User: The target is a plasmid stabilization protein from Betaproteobacteria: MRVRFLEVARQEIAEAAEYYAAISPKLGQAFKWELRQMLRRVATMPTAWPPAGEGTRKCLMSRFPYLVIYAPLPDEVLVLTVGHQHRQPGYWRDRLAALKQ

The starting binder is a 124-residue nanobody: EVQLVESGGGLVRAGGSLRLSCAASLRTSDYGAITMGWFRQDPGKEREFVAAILLNLNYSSYPDSVKGRFTISKDNARNAVYLQMNNLKPEDTAVYYCAVFLLGLSGRSSSKYWGQGTQVTVSS

Modelled complex:
Amino acid sequence: MRVRFLEVARQEIAEAAEYYAAISPKLGQAFKWELRQMLRRVATMPTAWPPAGEGTRKCLMSRFPYLVIYAPLPDEVLVLTVGHQHRQPGYWRDRLAALKQ
Amino acid sequence: EVQLVESGGGLVRAGGSLRLSCAASLRTSDYGAITMGWFRQDPGKEREFVAAILLNLNYSSYPDSVKGRFTISKDNARNAVYLQMNNLKPEDTAVYYCAVFLLGLSGRSSSKYWGQGTQVTVSS
């Protein structure tokens, strides 16, 4: 199944990767590697992770304080956000509302 | 403002051990990601990464040059980290700097703070 990203989600990935890479290249690579592996699993089994409301699901990263919110759609998986765990729950709902229109 | 308090450097013979300490004055709830670590610097060279640990989680990272000899650990109650340096070699001689790397709750604002450094000297 294809994985697609909202532009804001791509920006969030770049910002997180840059933060860890500025500490060390190895840490930045570890972040990107774990995210890639997680998204492969999401694409293979889109309904394996807990619901986050309104048809979305939530995937927690194991080594980094980040989560992925995604929507499993008929032909693809849409990544709405890649954000840290301590952000306000549901901050991504406006992103979902824009898609339903 | 973040303040870093570090200690533990000194002179040791090759094969010996030292333990560095660093505490940060920060409120953990203000940040989404908090990473603390150690860097070292020879005169005239850029700072070299030595160790980091994510305070939010227990993930730590090391370069190959110190892996297996150095261990970073944390004390979340004090927002402190320790660097246990074992089997020290003359090439480990450097000024060691504690650092903290912060990312705001939105994920857009980052900042870093450095300690003043502590000398580690390893004699043969």

Where does it sit?

Reply: The structures and binding effects here are all computed, not measured. Numbering runs sequentially along each chain, without an antibody scheme.

The nanobody covers a helical patch bearing target Y19, Y20, I23 and L27. CDR1 and CDR3 meet at target Y19, CDR2 lies against the target loop R63 to P65, and the CDR3 backbone hydrogen-bonds to target H84 and R87. The framework reaches target S24 and K26.

User: With T35I, would the binder hold the target more firmly?

Reply: No, it is predicted to hold far less firmly. In CDR1, T35 rests against target I23 and hydrogen-bonds to target Y19 through both backbone and side chain. Isoleucine removes the hydroxyl and adds bulk, either of which could matter, but the variant has no reliable pose to interpret. T35 stays.

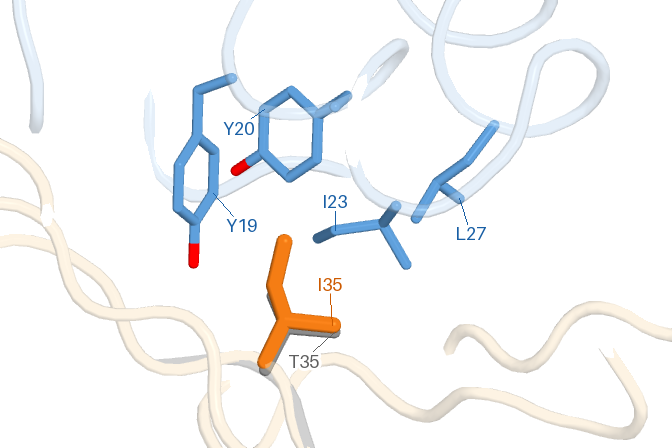
T35I is laid onto the earlier pose, with the old side chain gray, the new one orange, and target Y19, Y20, I23 and L27 blue. Only one of the repeated predictions is pictured each time, with dashes for its possible hydrogen bonds; the text counts only contacts that most of the models share.

User: If Y59P were the only change, would binding remain the same?

Reply: Yes, predicted binding is about the same. In CDR2, Y59 touches target L27, A30, R63 and F64 and hydrogen-bonds to R63. Proline keeps only the packing against R63, while binder R108 gains contact with target E15. The contacts do not explain why losing the ring costs so little. Y59 is retained.

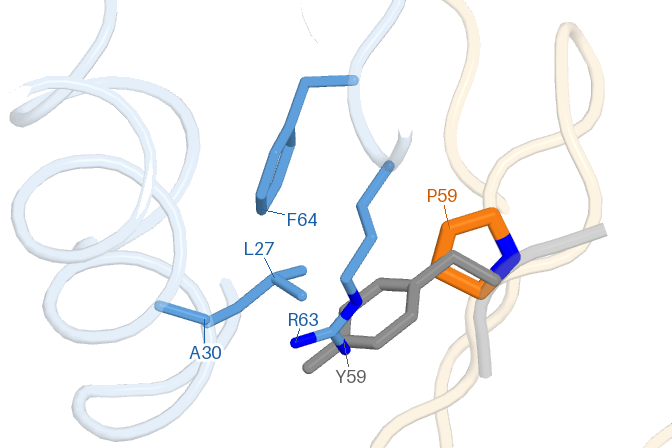
Y59P is shown with target L27, A30, R63 and F64.

User: Does the binder attach better after A33M?

Reply: No, it is predicted to attach less well, so the substitution is dropped. A33 in CDR1 touches only target Y19, whereas methionine also reaches Y20, P65, Y66 and H84. Binder G32 gains a backbone hydrogen bond to target H86, and binder Y59 loses target A30. The long, flexible side chain may fit this largely aromatic pocket awkwardly despite its reach.

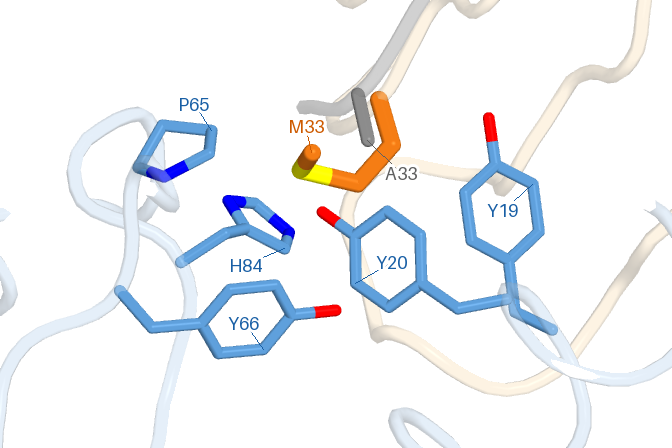
A33M is shown with target Y19, Y20, P65, Y66 and H84.

User: True or false: with R108Y, the binder no longer binds as well as the starting design.

Reply: False; it is expected to bind about as well. R108 in CDR3 only grazes target Q11 and E15. Tyrosine settles against E15, but this apparently peripheral contact brings no clear benefit, and R108 stays.

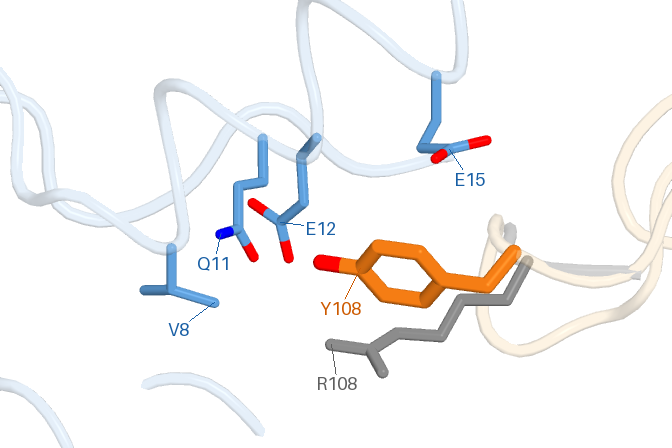
R108Y is shown with target V8, Q11, E12 and E15.

User: Would L57I give a firmer hold?

Reply: Yes, the predicted hold is firmer, making this the best design so far. L57 in CDR2 lies against target R63, F64 and P65. Isoleucine keeps R63 and F64 but leaves P65, and binder Y59 loses target A30. Those losses alone do not explain the gain; perhaps leucine's shape fits less comfortably beside this loop.

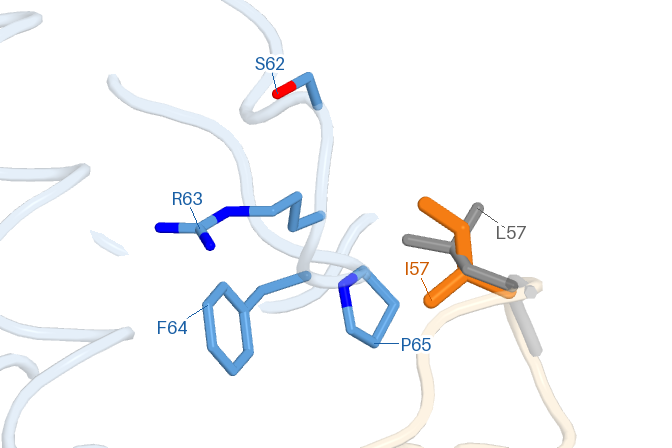
L57I is shown with target S62, R63, F64 and P65.

User: If R108S were the only difference from that design, would binding remain the same?

Reply: Yes, computed binding is essentially unchanged. In the L57I design, binder R108 lies against target E15 and forms a salt bridge with it. Serine hardly reaches E15, and binder L54 loses target L27. The salt bridge seems to contribute little, as is common for charges exposed to water. R108S is not carried forward.

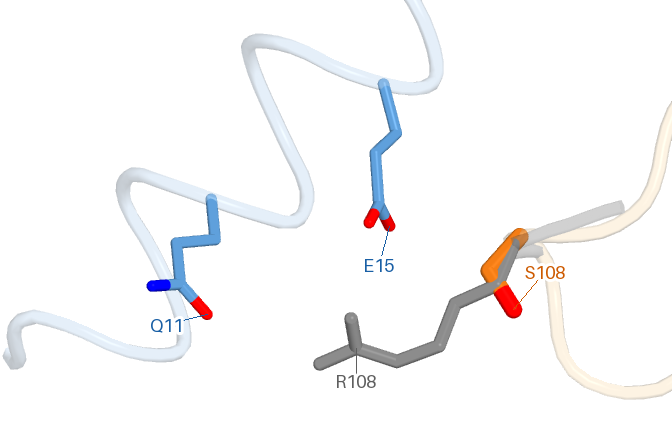
R108S is shown with target Q11 and E15.

User: After I57W, does the binder attach better than before?

Reply: No, the modelled attachment is weaker, and I57 stays. Tryptophan extends the contacts from target R63 and F64 to S62, P65 and Q85, and hydrogen-bonds to the target backbone at S62 and R63. Binder Y59 regains target A30 but loses its hydrogen bond to R63. Binder N56 also loses target P65, and binder S106 its bond to target R87. The large ring may be accommodated at its neighbours' expense.

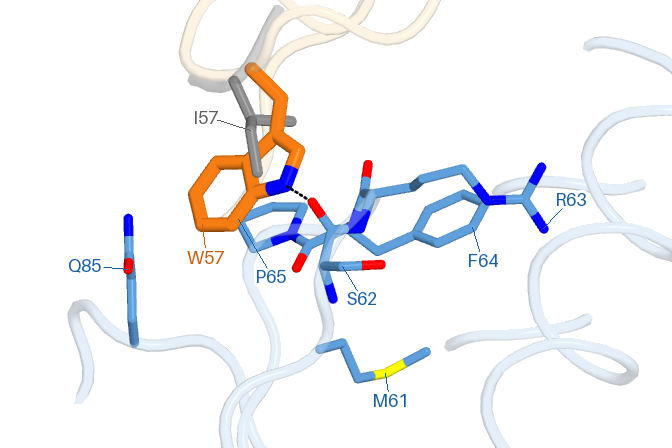
I57W is shown with target M61 through P65 and Q85.

User: True or false: with G32Q, binding falls short of the best design so far.

Reply: True, predicted binding is far weaker. G32 in CDR1 just brushes target P65, H84 and H86. The glutamine variant cannot be placed with confidence, so its contacts are unknown. The position may lack room for a side chain or need glycine's backbone freedom. G32 is kept.

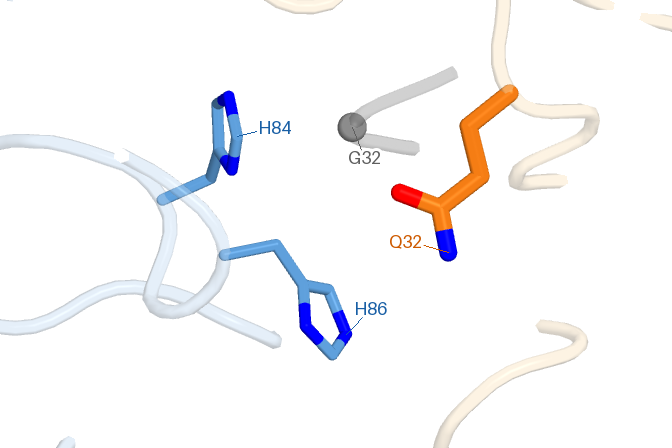
G32Q is laid onto the earlier pose beside target H84 and H86.

User: Would the binder hold on more firmly with A33V?

Reply: Yes, a firmer hold is predicted, and A33V+L57I becomes the best design so far. Valine keeps alanine's contact with target Y19 and adds P65, Y66 and H84. Binder G32 gains a backbone hydrogen bond to target H86, while binder L54 loses target L27. Methionine reaches these pocket residues too, so valine's advantage plausibly lies in filling the space with a compact, less flexible shape.

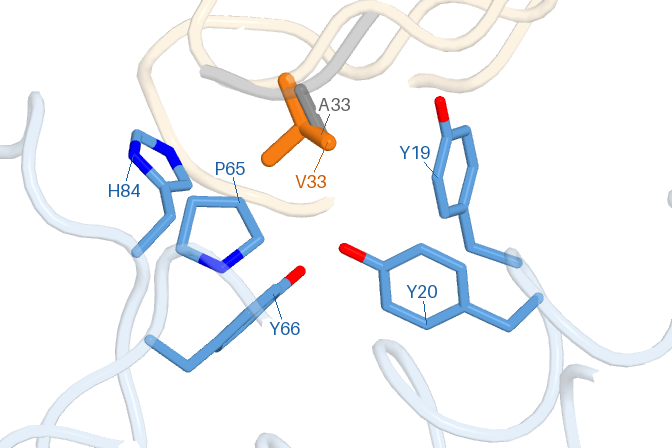
A33V is shown with target Y19, Y20, P65, Y66 and H84.

User: If G104R alone were added, would binding stay the same?

Reply: No, it is predicted to fall sharply, so G104 stays. This CDR3 glycine makes a backbone hydrogen bond to target H84, whereas arginine finds no stable partner. Binder L105 and S106 also lose their backbone bonds to target H84 and R87. Arginine probably distorts the loop, and new contacts, including those of binder G32 and L105 with target H84, do not compensate.

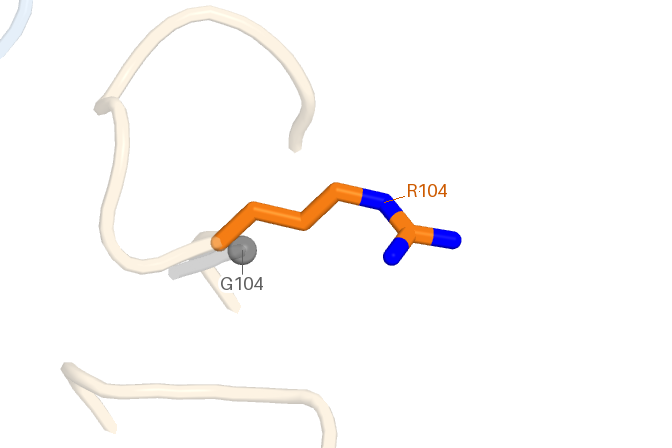
G104R is shown with no target residue near enough to draw.

User: Does L102W make the binder attach better?

Reply: No, it is expected to attach far less well, and L102 stays. Leucine and tryptophan both only skim target Y19, and binder L54 regains target L27, so the contacts do not explain the drop. A bulky ring might disturb the shape of CDR3 itself.

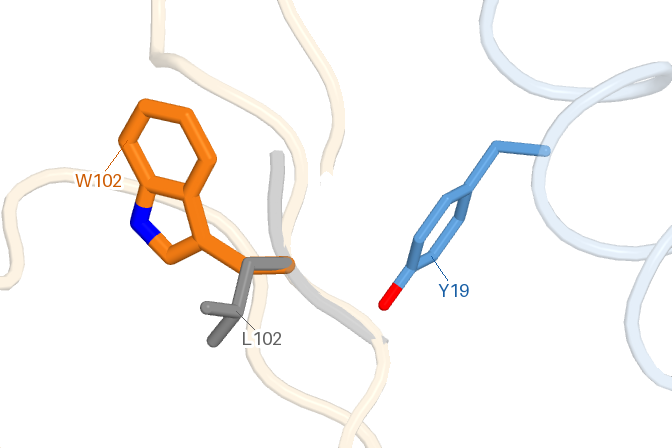
L102W is shown with target Y19.

User: True or false: G32N binds less well than the best design so far.

Reply: True, and the predicted loss is large, so glycine remains. The backbone hydrogen bond from binder position 32 switches from target H86 to H84, against which asparagine also packs. Binder G104 and L105 lose their own bonds to H84, and binder V33 loses target P65, although binder L54 regains target L27. Together with G32Q, this suggests that a side chain here crowds the site CDR3 uses.

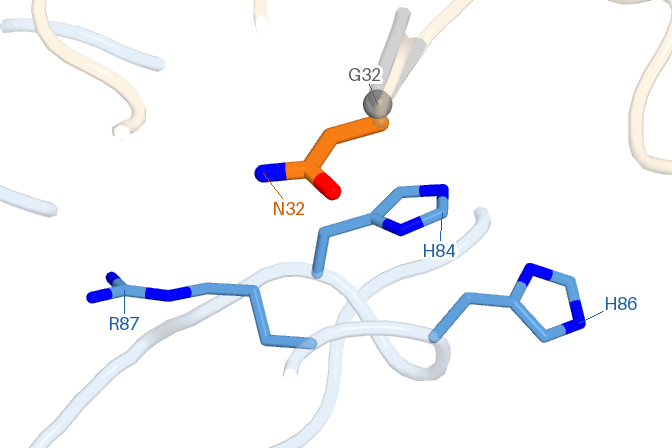
G32N is shown with target H84, H86 and R87.

User: With I57G, would the hold be firmer?

Reply: Yes, the computed hold is firmer, and the best design so far now carries V33 and G57. Glycine gives up isoleucine's packing against target R63 and F64, only grazing R63 and P65. Next door, binder N58 gains a backbone-to-backbone hydrogen bond with target R63, and binder L54 and Y59 regain target L27 and A30, respectively. Hydrogen bonds from binder G32 to target H86 and binder Y59 to target R63 are lost. Removing the side chain may let CDR2 settle more closely, consistent with tryptophan's poor showing.

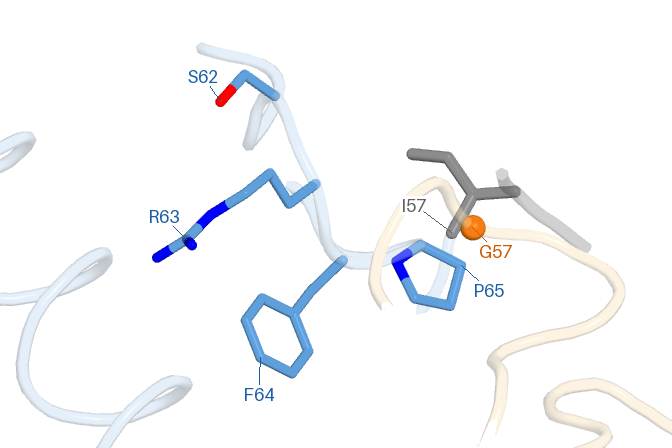
I57G is shown with target S62, R63, F64 and P65.

User: If T35F were the only further change, would binding remain the same?

Reply: No, predicted binding drops steeply, and T35 stays. Phenylalanine touches target Y19, Y20, I23 and L27 but gives up threonine's hydrogen bonds to Y19. Binder L54 trades target Y20 and L27 for P65, binder V33 loses target Y66, and binder G32 and N56 pick up target H86. Since isoleucine also fares badly, the position seems to need a small side chain that can hydrogen-bond.

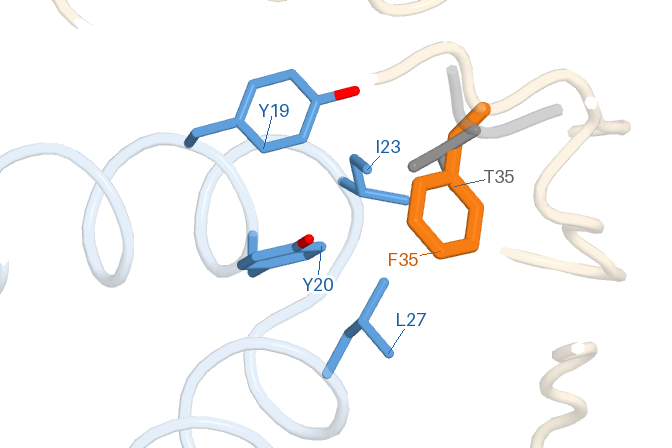
T35F is shown with target Y19, Y20, I23 and L27.

User: Is attachment better after L102Y?

Reply: No, it is predicted to be weaker, so L102 is kept. Like leucine, tyrosine scarcely meets target Y19. Binder G104 and L105 lose their backbone bonds to target H84, though L105 now leans against it, and binder Y62 loses its bond to target K26. As with tryptophan, the harm may come indirectly through the loop's shape.

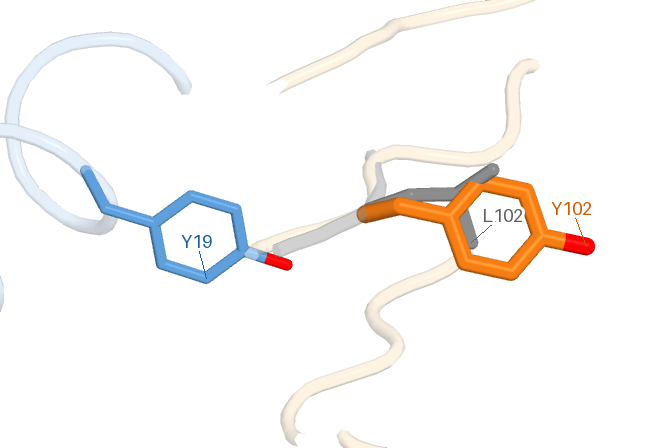
L102Y is shown with target Y19.

User: True or false: with L54Q, the binder no longer matches the best design so far.

Reply: True, its modelled binding is weaker, and L54 stays. This CDR2 leucine nestles among target Y20, L27 and F64. Glutamine still touches Y20 and hydrogen-bonds to it and to the target R63 backbone, but leaves L27 and F64. Among other shifts, binder N56 moves from target P65 to H86. In so hydrophobic a patch, the new bonds probably fail to repay the cost of stripping water from an amide.

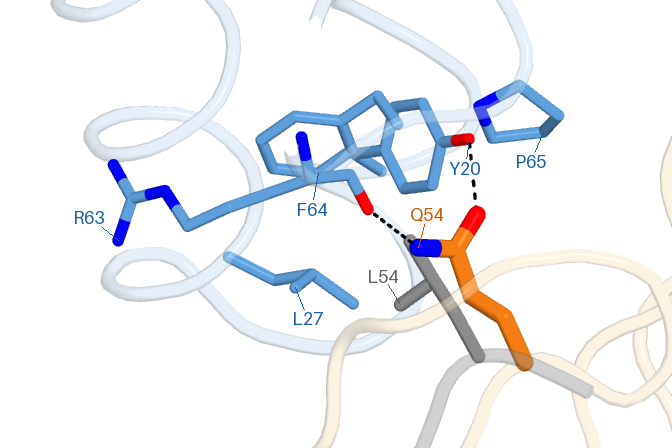
L54Q is shown with target Y20, L27, R63, F64 and P65.

User: Would F101I make the binder hold more firmly?

Reply: No, it is predicted to hold about as firmly as before, so F101 stays. Isoleucine preserves this CDR3 residue's backbone hydrogen bond to target Y19 and its packing against Y19 and I23, although binder Y62 loses its bond to target K26. A hydrophobic side chain without a ring appears sufficient.

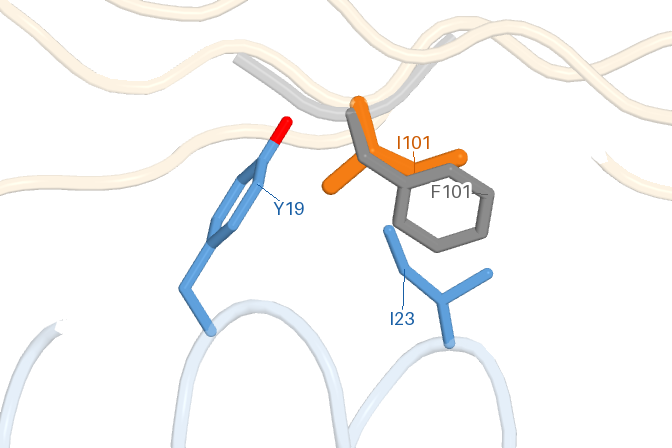
F101I is shown with target Y19 and I23.

User: Which design is best overall?

Reply: A33V+L57G, which has a confidently modelled interface and is predicted to bind far better than the start.

Its sequence is: EVQLVESGGGLVRAGGSLRLSCAASLRTSDYGVITMGWFRQDPGKEREFVAAILLNGNYSSYPDSVKGRFTISKDNARNAVYLQMNNLKPEDTAVYYCAVFLLGLSGRSSSKYWGQGTQVTVSS

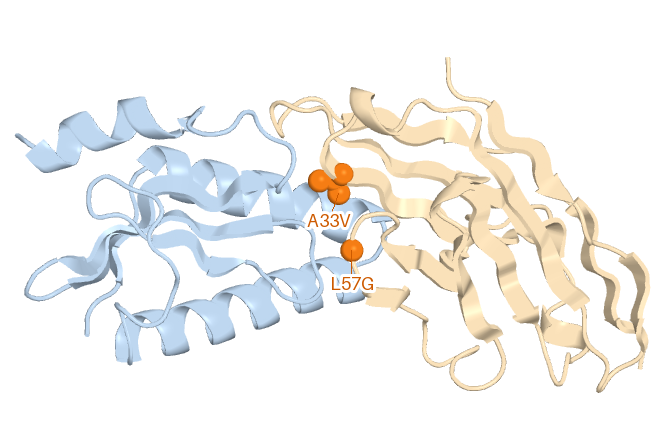
The final complex shows the target in pale blue and the binder in pale orange, with the A33V+L57G substitutions as orange spheres.

User: What does this target want from a binder?

Reply: Around target Y19 and its hydrophobic neighbours, the predictions favor compact valine at binder position 33, hydrogen-bonding threonine at 35, leucine at 54, and phenylalanine or isoleucine at 101. Beside target R63, they favor glycine at binder 57, with the N58 backbone making the bond. Near target H84 and R87, they favor keeping binder G32 and G104 and the backbone bonds from binder 104 to 106. Binder positions 59 and 108 tolerate the substitutions tried.

On the binder, the predictions argue against larger hydrophobic residues at 35, methionine at 33, a polar amide at 54, bulky aromatics at 57 or 102, and side chains at 32 or 104. They favor a snug fit that preserves the surrounding hydrogen bonds over a side chain that simply touches more of the target.